# A nanobody against 2-amino-4-deoxychorismate dehydrogenase

The target was 2-amino-4-deoxychorismate dehydrogenase: MKVVAFNGSPRKNGNTFASLKIVLSKLEQEGIETELIQLGGKRLSGCKACGGCIRNKDKRCTITDDDMNTFIAKMIEADGIIIGSPVYFGNVTPEVKALIDRSGFVSSANGGLFKRKVGAAVVAARRAGANFTYAAINFFFGINQMIVPNSSYWNMTLSRDIGDLEKDEEGKRTFATLGENMAWLLKKMA

The starting nanobody, numbered sequentially along the chain: QVQLVESGGGLVQAGASLRLSCAASGSISSGSMLLMGWYRQAPGKQRELVAAINVDSGVTNYADSVKGRFTISRDRAKNMVYLQMNSLKPEDTAVYYCNFIQFEFRPVDESWGQGTQVTVSS

A model of the two together, with the target as the first chain:
């Protein structure tokens, strides 16, 4: 079993990264293979509305001058997909939105490539906007017929500066419980 | 289902122009993304994409062999798609098929016309 996680933050070692590492650590303790992909900071085009993936039906986006098709292939291969994002103006980062839109069209065009995969959102917020960001990621899981395990709270931390997650005991517990529940679900589905 | 009627094929000399038309009718969903295109099949060859258009966004795509010579366009009011074929070559001789896709995530609903012959004499 394999889980791919995407760090949507341009801060490679910030609170989003740290939050994702807690979830992935719990998955690895249960013998689940994980991969963490740095998504934030990469040059990724948005969807161009060309219809090419729908026409070609080859599980690929027709835009090939960035890494998106590599990411889509990893999502198709994985049994679980974790999307982590900070809050930028009450929503996900642009790189996360590009991943959502382009992978979503490719998946839908090919009969629902993410159907019944396990999905989880992970959000790091300085202050406001965590709920909308969490919801935006979950809408992607919902339209793809994915199965979303919950935790002891919403999958978020209120942490401003790098390192602040270490002071958020409830946030750390939430991410640990998410990893445990996700591992349990993946093993039951196998 | 969607019915497609092509017209505009014929016999022409090399260097001439033709305009193909495709009229779509039937059960067209107002909420679907609509994609139309022209494919061609020459004797002994596989059907190949010639030109495509996203009817909603206007974004187009062309085979390399026709770029600069062929132009796909649409008339949303009439549910029509056109292929303007300029500077025709004998290699363009084929049956040309209109293709229609309506996509509302799942399933993909695809329809084909009966085809129209284009023959380009040298």
């Amino acid at each position: 079993m394999k889980v791919v996680a995407f760090n949507g933050s341009p801060r490679k070692n910030g609170n989003t990264f740290a939050s994702l590492k807690i979830v992935l650590s719990k998955l690895e303790q249960e013998g689940i293979e994980t991969e963490l992909i740095q998504l934030g900071g990469k040059r990724l085009s948005g969807c161009k509305a060309c219809g090419g993936c729908i026409r070609n039906k080859d599980k690929r986006c027709t835009i090939t001058d960035d890494d998106m098709n590599t990411f889509i292939a990893k999502m198709i291969e994985a049994d679980g997909i974790i999307i982590g994002s900070p809050v930028y103006f009450g929503n996900v980062t642009p790189e996360v939105k590009a991943l959502i839109d382009r992978s979503g069209f490719v998946s839908s065009a090919n009969g629902g490539l993410f159907k019944r995969k396990v999905g989880a959102a992970v959000v790091a917020a300085r202050r406001a906007g965590a709920n909308f960001t969490y919801a935006a990621i979950n809408f992607f899981f919902g339209i793809n017929q994915m199965i979303v395990p919950n935790s002891s709270y919403w999958n978020m931390t209120l942490s401003r500066d790098i390192g602040d997650l270490e002071k958020d005991e409830e946030g750390k517990r939430t991410f640990a419980t998410l990893g445990e529940n996700m591992a349990w679900l993946l093993k039951k589905m196998a | 289902q969607v019915q497609l009627v092509e017209s505009g094929g014929g016999l022409v000399q090399a260097g001439a122009s033709l305009r193909l038309s495709c009229a779509a009718s039937g059960s067209i969903s107002s909420g679907s993304m609509l994609l139309m295109g022209w494919y061609r099949q020459a004797p002994g060859k596989q059907r190949e994409l010639v030109a495509a258009i996203n009817v909603d966004s206007g974004v187009t795509n062309y085979a390399d062999s026709v770029k600069g010579r062929f132009t796909i366009s649409r008339d949303r009011a009439k549910n029509m798609v056109y292929l303007q074929m300029n500077s025709l070559k004998p290699e363009d001789t084929a049956v040309y098929y209109c293709n229609f896709i309506q996509f509302e995530f799942r399933p993909v609903d695809e329809s084909w016309g009966q085809g129209t012959q284009v023959t380009v004499s040298s």

All structures and binding effects here were predicted by a model, and none should be taken as an experimental finding.

## CDR3 and the target's G111 loop

We began with S32A, L34N and R106F. The binder's S32 and L34 had no steady target contact, while its R106 lay against the target's G111 and G112, hydrogen-bonding to the G111 backbone near the like-charged K115. The mutant showed a loss in predicted affinity relative to the parent, here the starting design. F106 kept only the packing on G111, and the binder's L49 left the target's R55. The blame could not be pinned on one substitution.

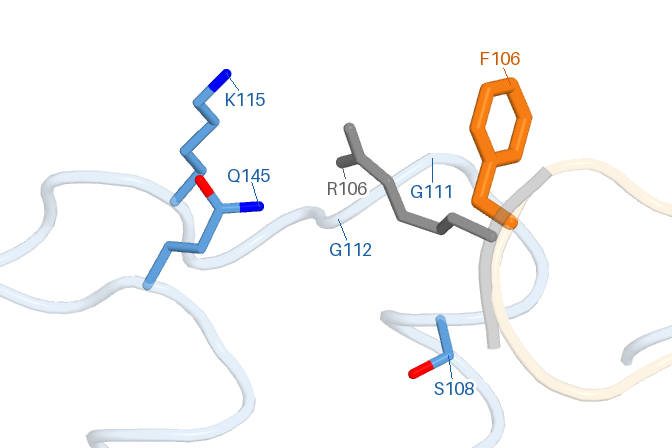
R106F, with the old side chain gray, the new one orange, and target residues including G111, G112 and K115 blue. These views use one predicted model apiece and draw its polar contacts as dashes; only those that persist from model to model count as bonds in the text.

Next came G31R, S57N and R106Y. The binder's G31 had no steady contact, S57 grazed the target's A49, and R106 sat as before. This sequence was predicted to bind more tightly, and it became the parent. Y106 rested on the target's G111, while R31 and N57 added no contact. Removing a positive charge near the target's K115 may have helped, though the previous mutant had done that too, and no substitution was isolated.

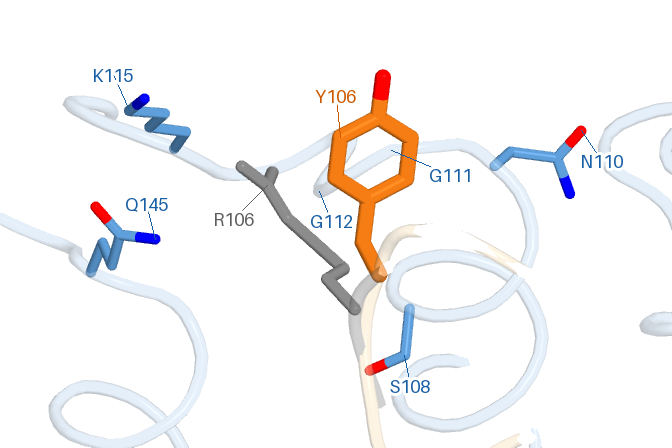
R106Y beside the target's S108, G111, G112 and K115.

## Around the target's I54, R55 and K57

I101Q replaced a CDR3 residue that packed against the target's R55. In the model, this binder underperformed the parent. Q101 only brushed the target's I54, R55 and K57, and the binder's V108 lost K57. Arginine has a hydrocarbon stem beneath its charged tip, and isoleucine probably covered it better than a polar glutamine could.

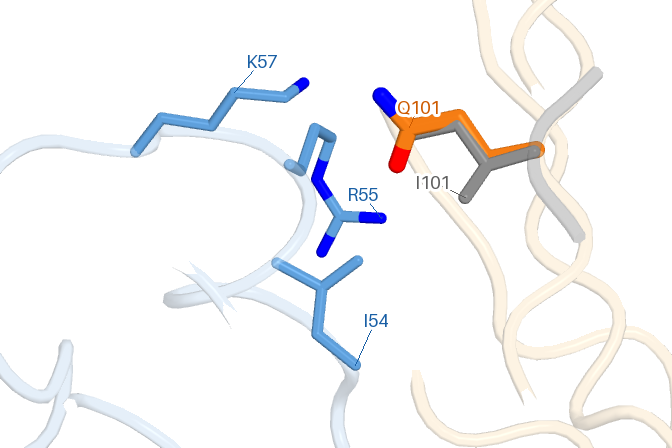
I101Q beside the target's I54, R55 and K57.

Then we had N54E, F105K and E110Q. The binder's N54 hydrogen-bonded to the backbone of the target's A49, its F105 lay on S108 and I143, and its E110 formed a salt bridge with K57. In silico, the combination lowered affinity sharply. The model could not place the mutant reliably, so there were no new contacts to read. Losing a charge pair and putting charges into uncharged contacts could each have hurt.

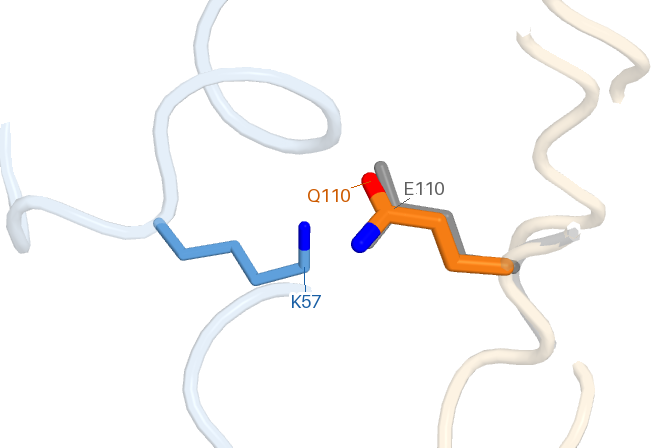
E110Q near the target's K57, with the mutant laid onto the parent's pose.

A52D, V108F and E110T followed. The binder's A52 touched the target's R55, V108 nestled against I54, K57 and A109, and E110 paired with K57. After these substitutions, predicted affinity fell far below the parent's, again without a trustworthy binding arrangement. Both mutants lacking E110 thus fared badly, which suggested a role for the salt bridge, although crowding by F108 or burial of D52 could also have been responsible.

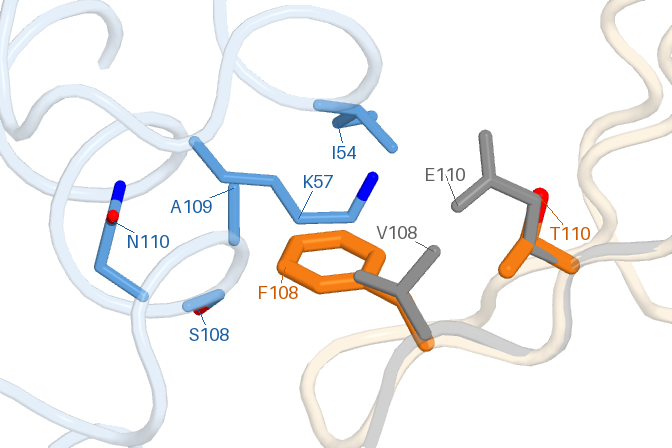
V108F and E110T, laid onto the parent's pose, near the target's I54, K57 and A109.

## The target's F105 helix and A49 loop

F103L altered a CDR3 ring that spanned the target's I54, F105, S108 and A109. The sequence containing it was computed to bind more loosely. L103 reached only I54, and a new backbone hydrogen bond from the binder's F105 to the target's S108 did not compensate. Leucine was still hydrophobic, but apparently too small to cover this patch.

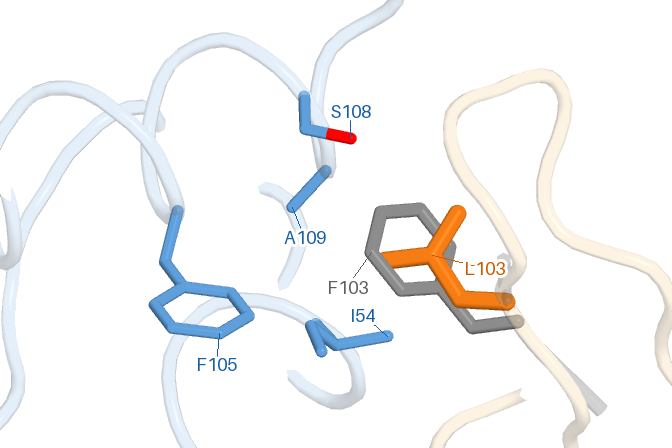
F103L beside the target's I54, F105, S108 and A109.

The next mutant combined M33L, L35M and Y106H. The binder's M33 leaned on the target's F105, L35 on G51 and I54, and Y106 on G111. This binder fell far short of the parent in the predictions. L33 lost the target's F105 and merely skimmed I54, while M35 kept the same partners and H106 touched S108 and G111. The shorter reach at position 33 may have mattered, but the contacts hardly explained so large a drop.

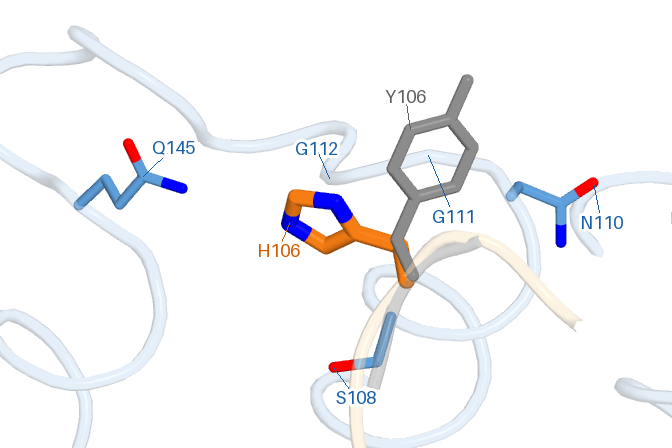
Y106H beside the target's S108, G111 and G112.

With F103I, we returned to the ring lying across the target's I54, F105, S108 and A109. In silico, this substitution greatly reduced affinity, and no dependable complex emerged. Like leucine, isoleucine lacked the broad aromatic face, and its branch next to the backbone may also have disturbed the loop.

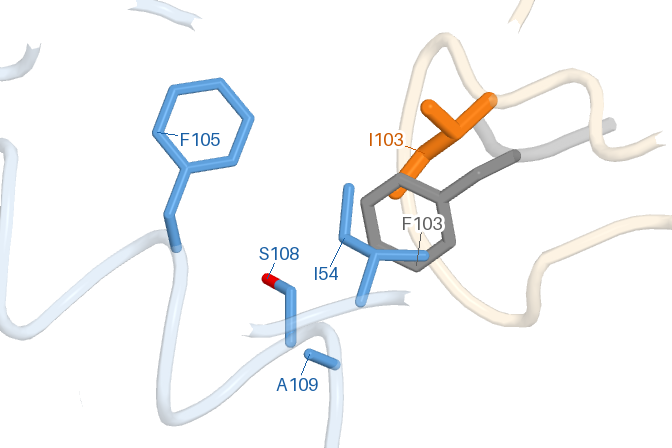
F103I beside the target's I54, F105, S108 and A109.

N54Y changed the CDR2 asparagine that hydrogen-bonded to the backbone of the target's A49. The mutant showed a large loss in modelled affinity, and its position on the target was left uncertain. A plausible reading was that tyrosine was too bulky for a spot so close to the target's backbone.

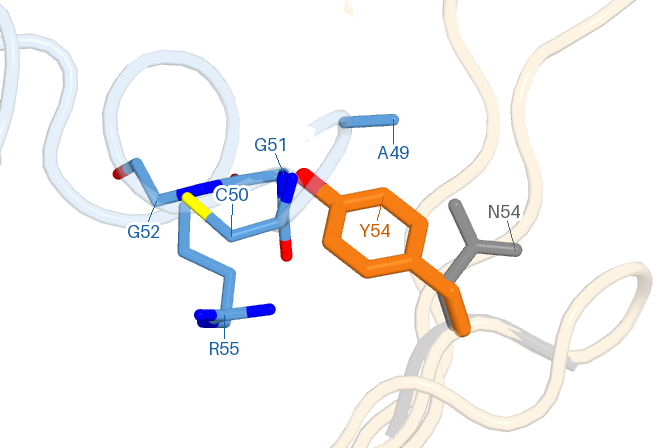
N54Y, laid onto the parent's pose, near the target's A49, C50 and G51.

Next were N57K, F103V and V108P. The binder's N57 grazed the target's A49, F103 covered its patch from I54 to A109, and V108 touched I54, K57 and A109. The sequence was predicted to bind more loosely. The binder's K57 still grazed A49, while V103 and P108 held only I54. The binder's M33, F105 and Y106 lost the target's F105, I143 and G111, respectively. In exchange, its M36 gained a backbone hydrogen bond to R55 and Y106 met A109. The loss fitted a need for the ring at 103, though valine was not tested alone.

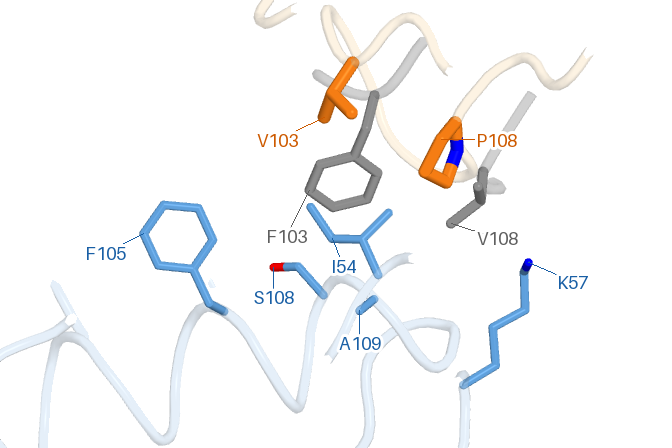
F103V and V108P beside the target's I54, K57, F105 and A109.

L35Y enlarged the CDR1 residue resting on the target's G51 and I54. In the model, this binder badly underperformed the parent. Y35 kept those partners and added C50, but the binder's V108 lost the target's K57. Touching more of the target was no benefit here, perhaps because the ring wedged the neighboring surfaces apart.

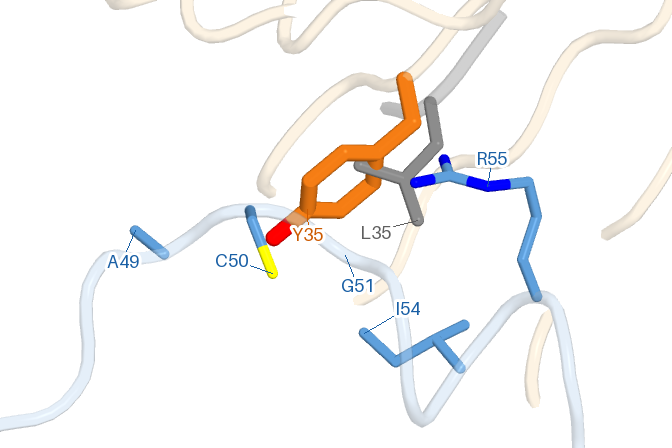
L35Y beside the target's C50, G51 and I54.

## The CDR3 tip and the CDR2 edge

Y106A removed the ring that lay on the target's G111. In silico, affinity was about unchanged, and the parent was kept. A106 made only glancing contact with the target's S108 and G111. The tyrosine ring therefore seemed to contribute little in this parent, and the earlier gain probably had not come from its packing.

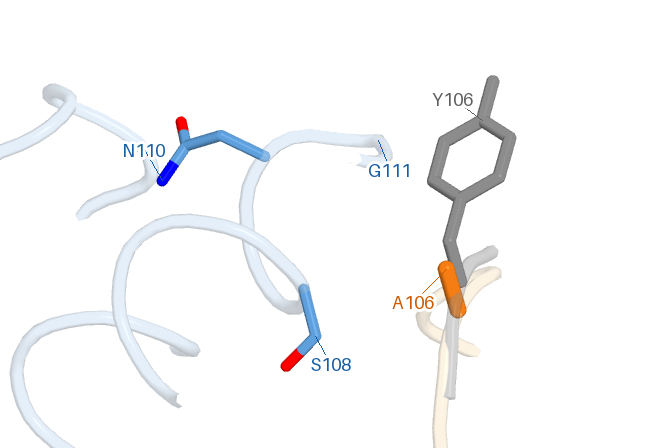
Y106A beside the target's S108, N110 and G111.

F103L, F105P and Y106R then came together. The binder's F103 covered the target's I54, F105, S108 and A109, its F105 touched S108 and I143, and its Y106 touched G111. Predicted affinity dropped steeply relative to the parent, with no credible placement on the target. F103L had already been costly alone. Proline may have added loop strain, and arginine may have brought back repulsion from the target's K115.

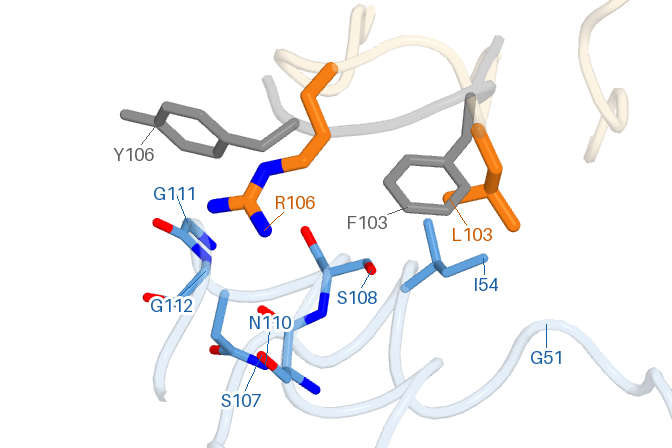
Y106R and F103L, laid onto the parent's pose, near the target's I54, S108 and G111.

Then came N54L, N61H and I101V. The binder's N54 hydrogen-bonded to the target's A49 backbone, N61 just reached R55, and I101 packed against R55. This sequence was expected to bind far more loosely. L54 settled on C50 and H61 on R55, while V101 only brushed I54. The binder's A52 also lost R55, and its V108 lost K57. As with I101Q, thinner packing around the target's R55 and K57 was a possible cause, though the substitutions could not be separated.

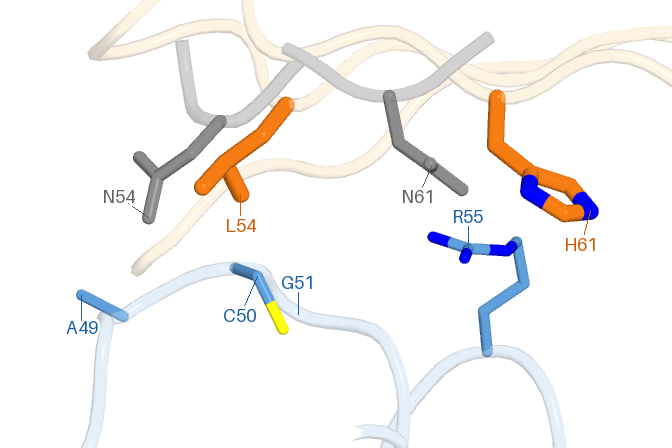
N54L and N61H beside the target's A49, C50 and R55.

P107N changed a CDR3 proline with no steady target contact. The binder carrying it was predicted to outbind the parent, and took its place. N107 made no steady contact either, but neighboring Y106 gained a hydrogen bond to the backbone of the target's I143. Proline restricts the backbone, so replacing it probably let the loop settle into a better fit.

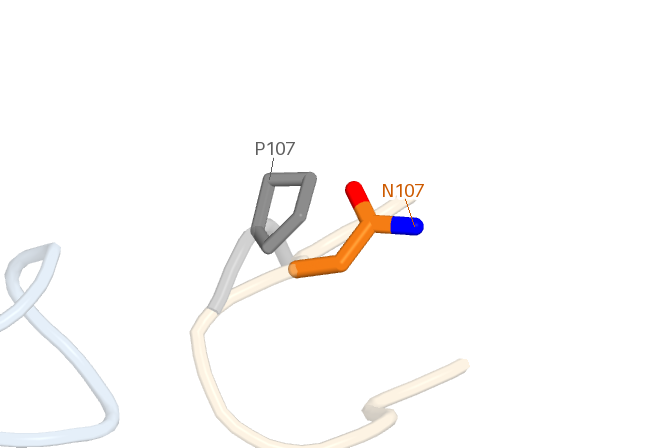
P107N, with no target residue close enough to be drawn.

We then had M33R, N54T and V59I. The binder's M33 lay on the target's F105, N54 hydrogen-bonded to the A49 backbone, and V59 touched C50. In silico, affinity stayed about the same, and the parent was retained. R33 still packed on the target's F105, presumably through its long stem, and T54 and I59 both touched C50. Neither T54 nor the binder's N57 kept the parent's hydrogen bonding to A49, so those bonds seemed dispensable in this combination.

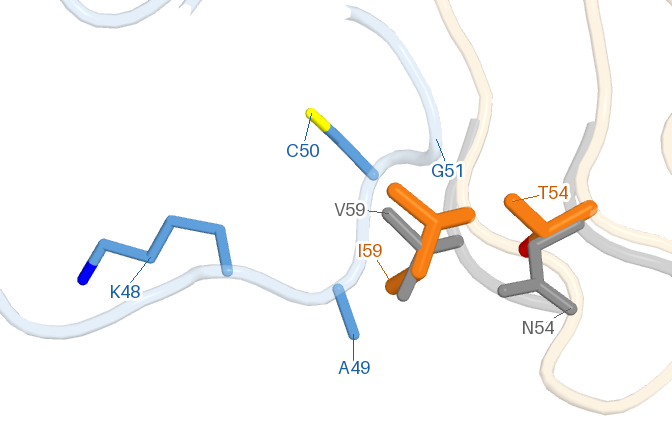
V59I and N54T beside the target's A49, C50 and G51.

## What this target wanted from a binder

The best design carried G31R, S57N, R106Y and P107N. It was predicted to bind far better than the start, with moderate confidence in the modelled interface.

Its sequence was: QVQLVESGGGLVQAGASLRLSCAASGSISSRSMLLMGWYRQAPGKQRELVAAINVDNGVTNYADSVKGRFTISRDRAKNMVYLQMNSLKPEDTAVYYCNFIQFEFYNVDESWGQGTQVTVSS

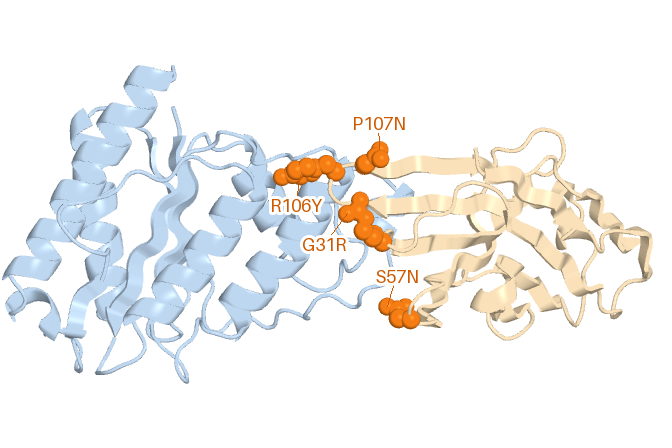
The whole final complex, with the target pale blue, the binder pale orange, and side chains that differ from the start as orange spheres.

The predictions favored a hydrophobic center, with the binder's F103 spread across the target's I54, F105, S108 and A109, I101 against R55, and L35 against G51 and I54. Smaller aliphatic residues at 103, glutamine at 101 and tyrosine at 35 were substitutions to avoid.

Around that center, they favored keeping the binder's F105 on S108 and I143, V108 on I54 and K57, and an acidic E110 opposite K57, although these were only changed in combinations. A long side chain at binder position 33 reached the target's F105. Near the target's A49 and C50, a compact polar residue, asparagine or threonine, suited position 54, whereas tyrosine did not.

At the CDR3 tip, the predictions favored asparagine over proline at 107 and, less certainly, no positive charge at 106 near the target's K115. Tyrosine and alanine served about equally at 106 beside proline, but only tyrosine was modelled beside N107, where it hydrogen-bonded to the target's I143.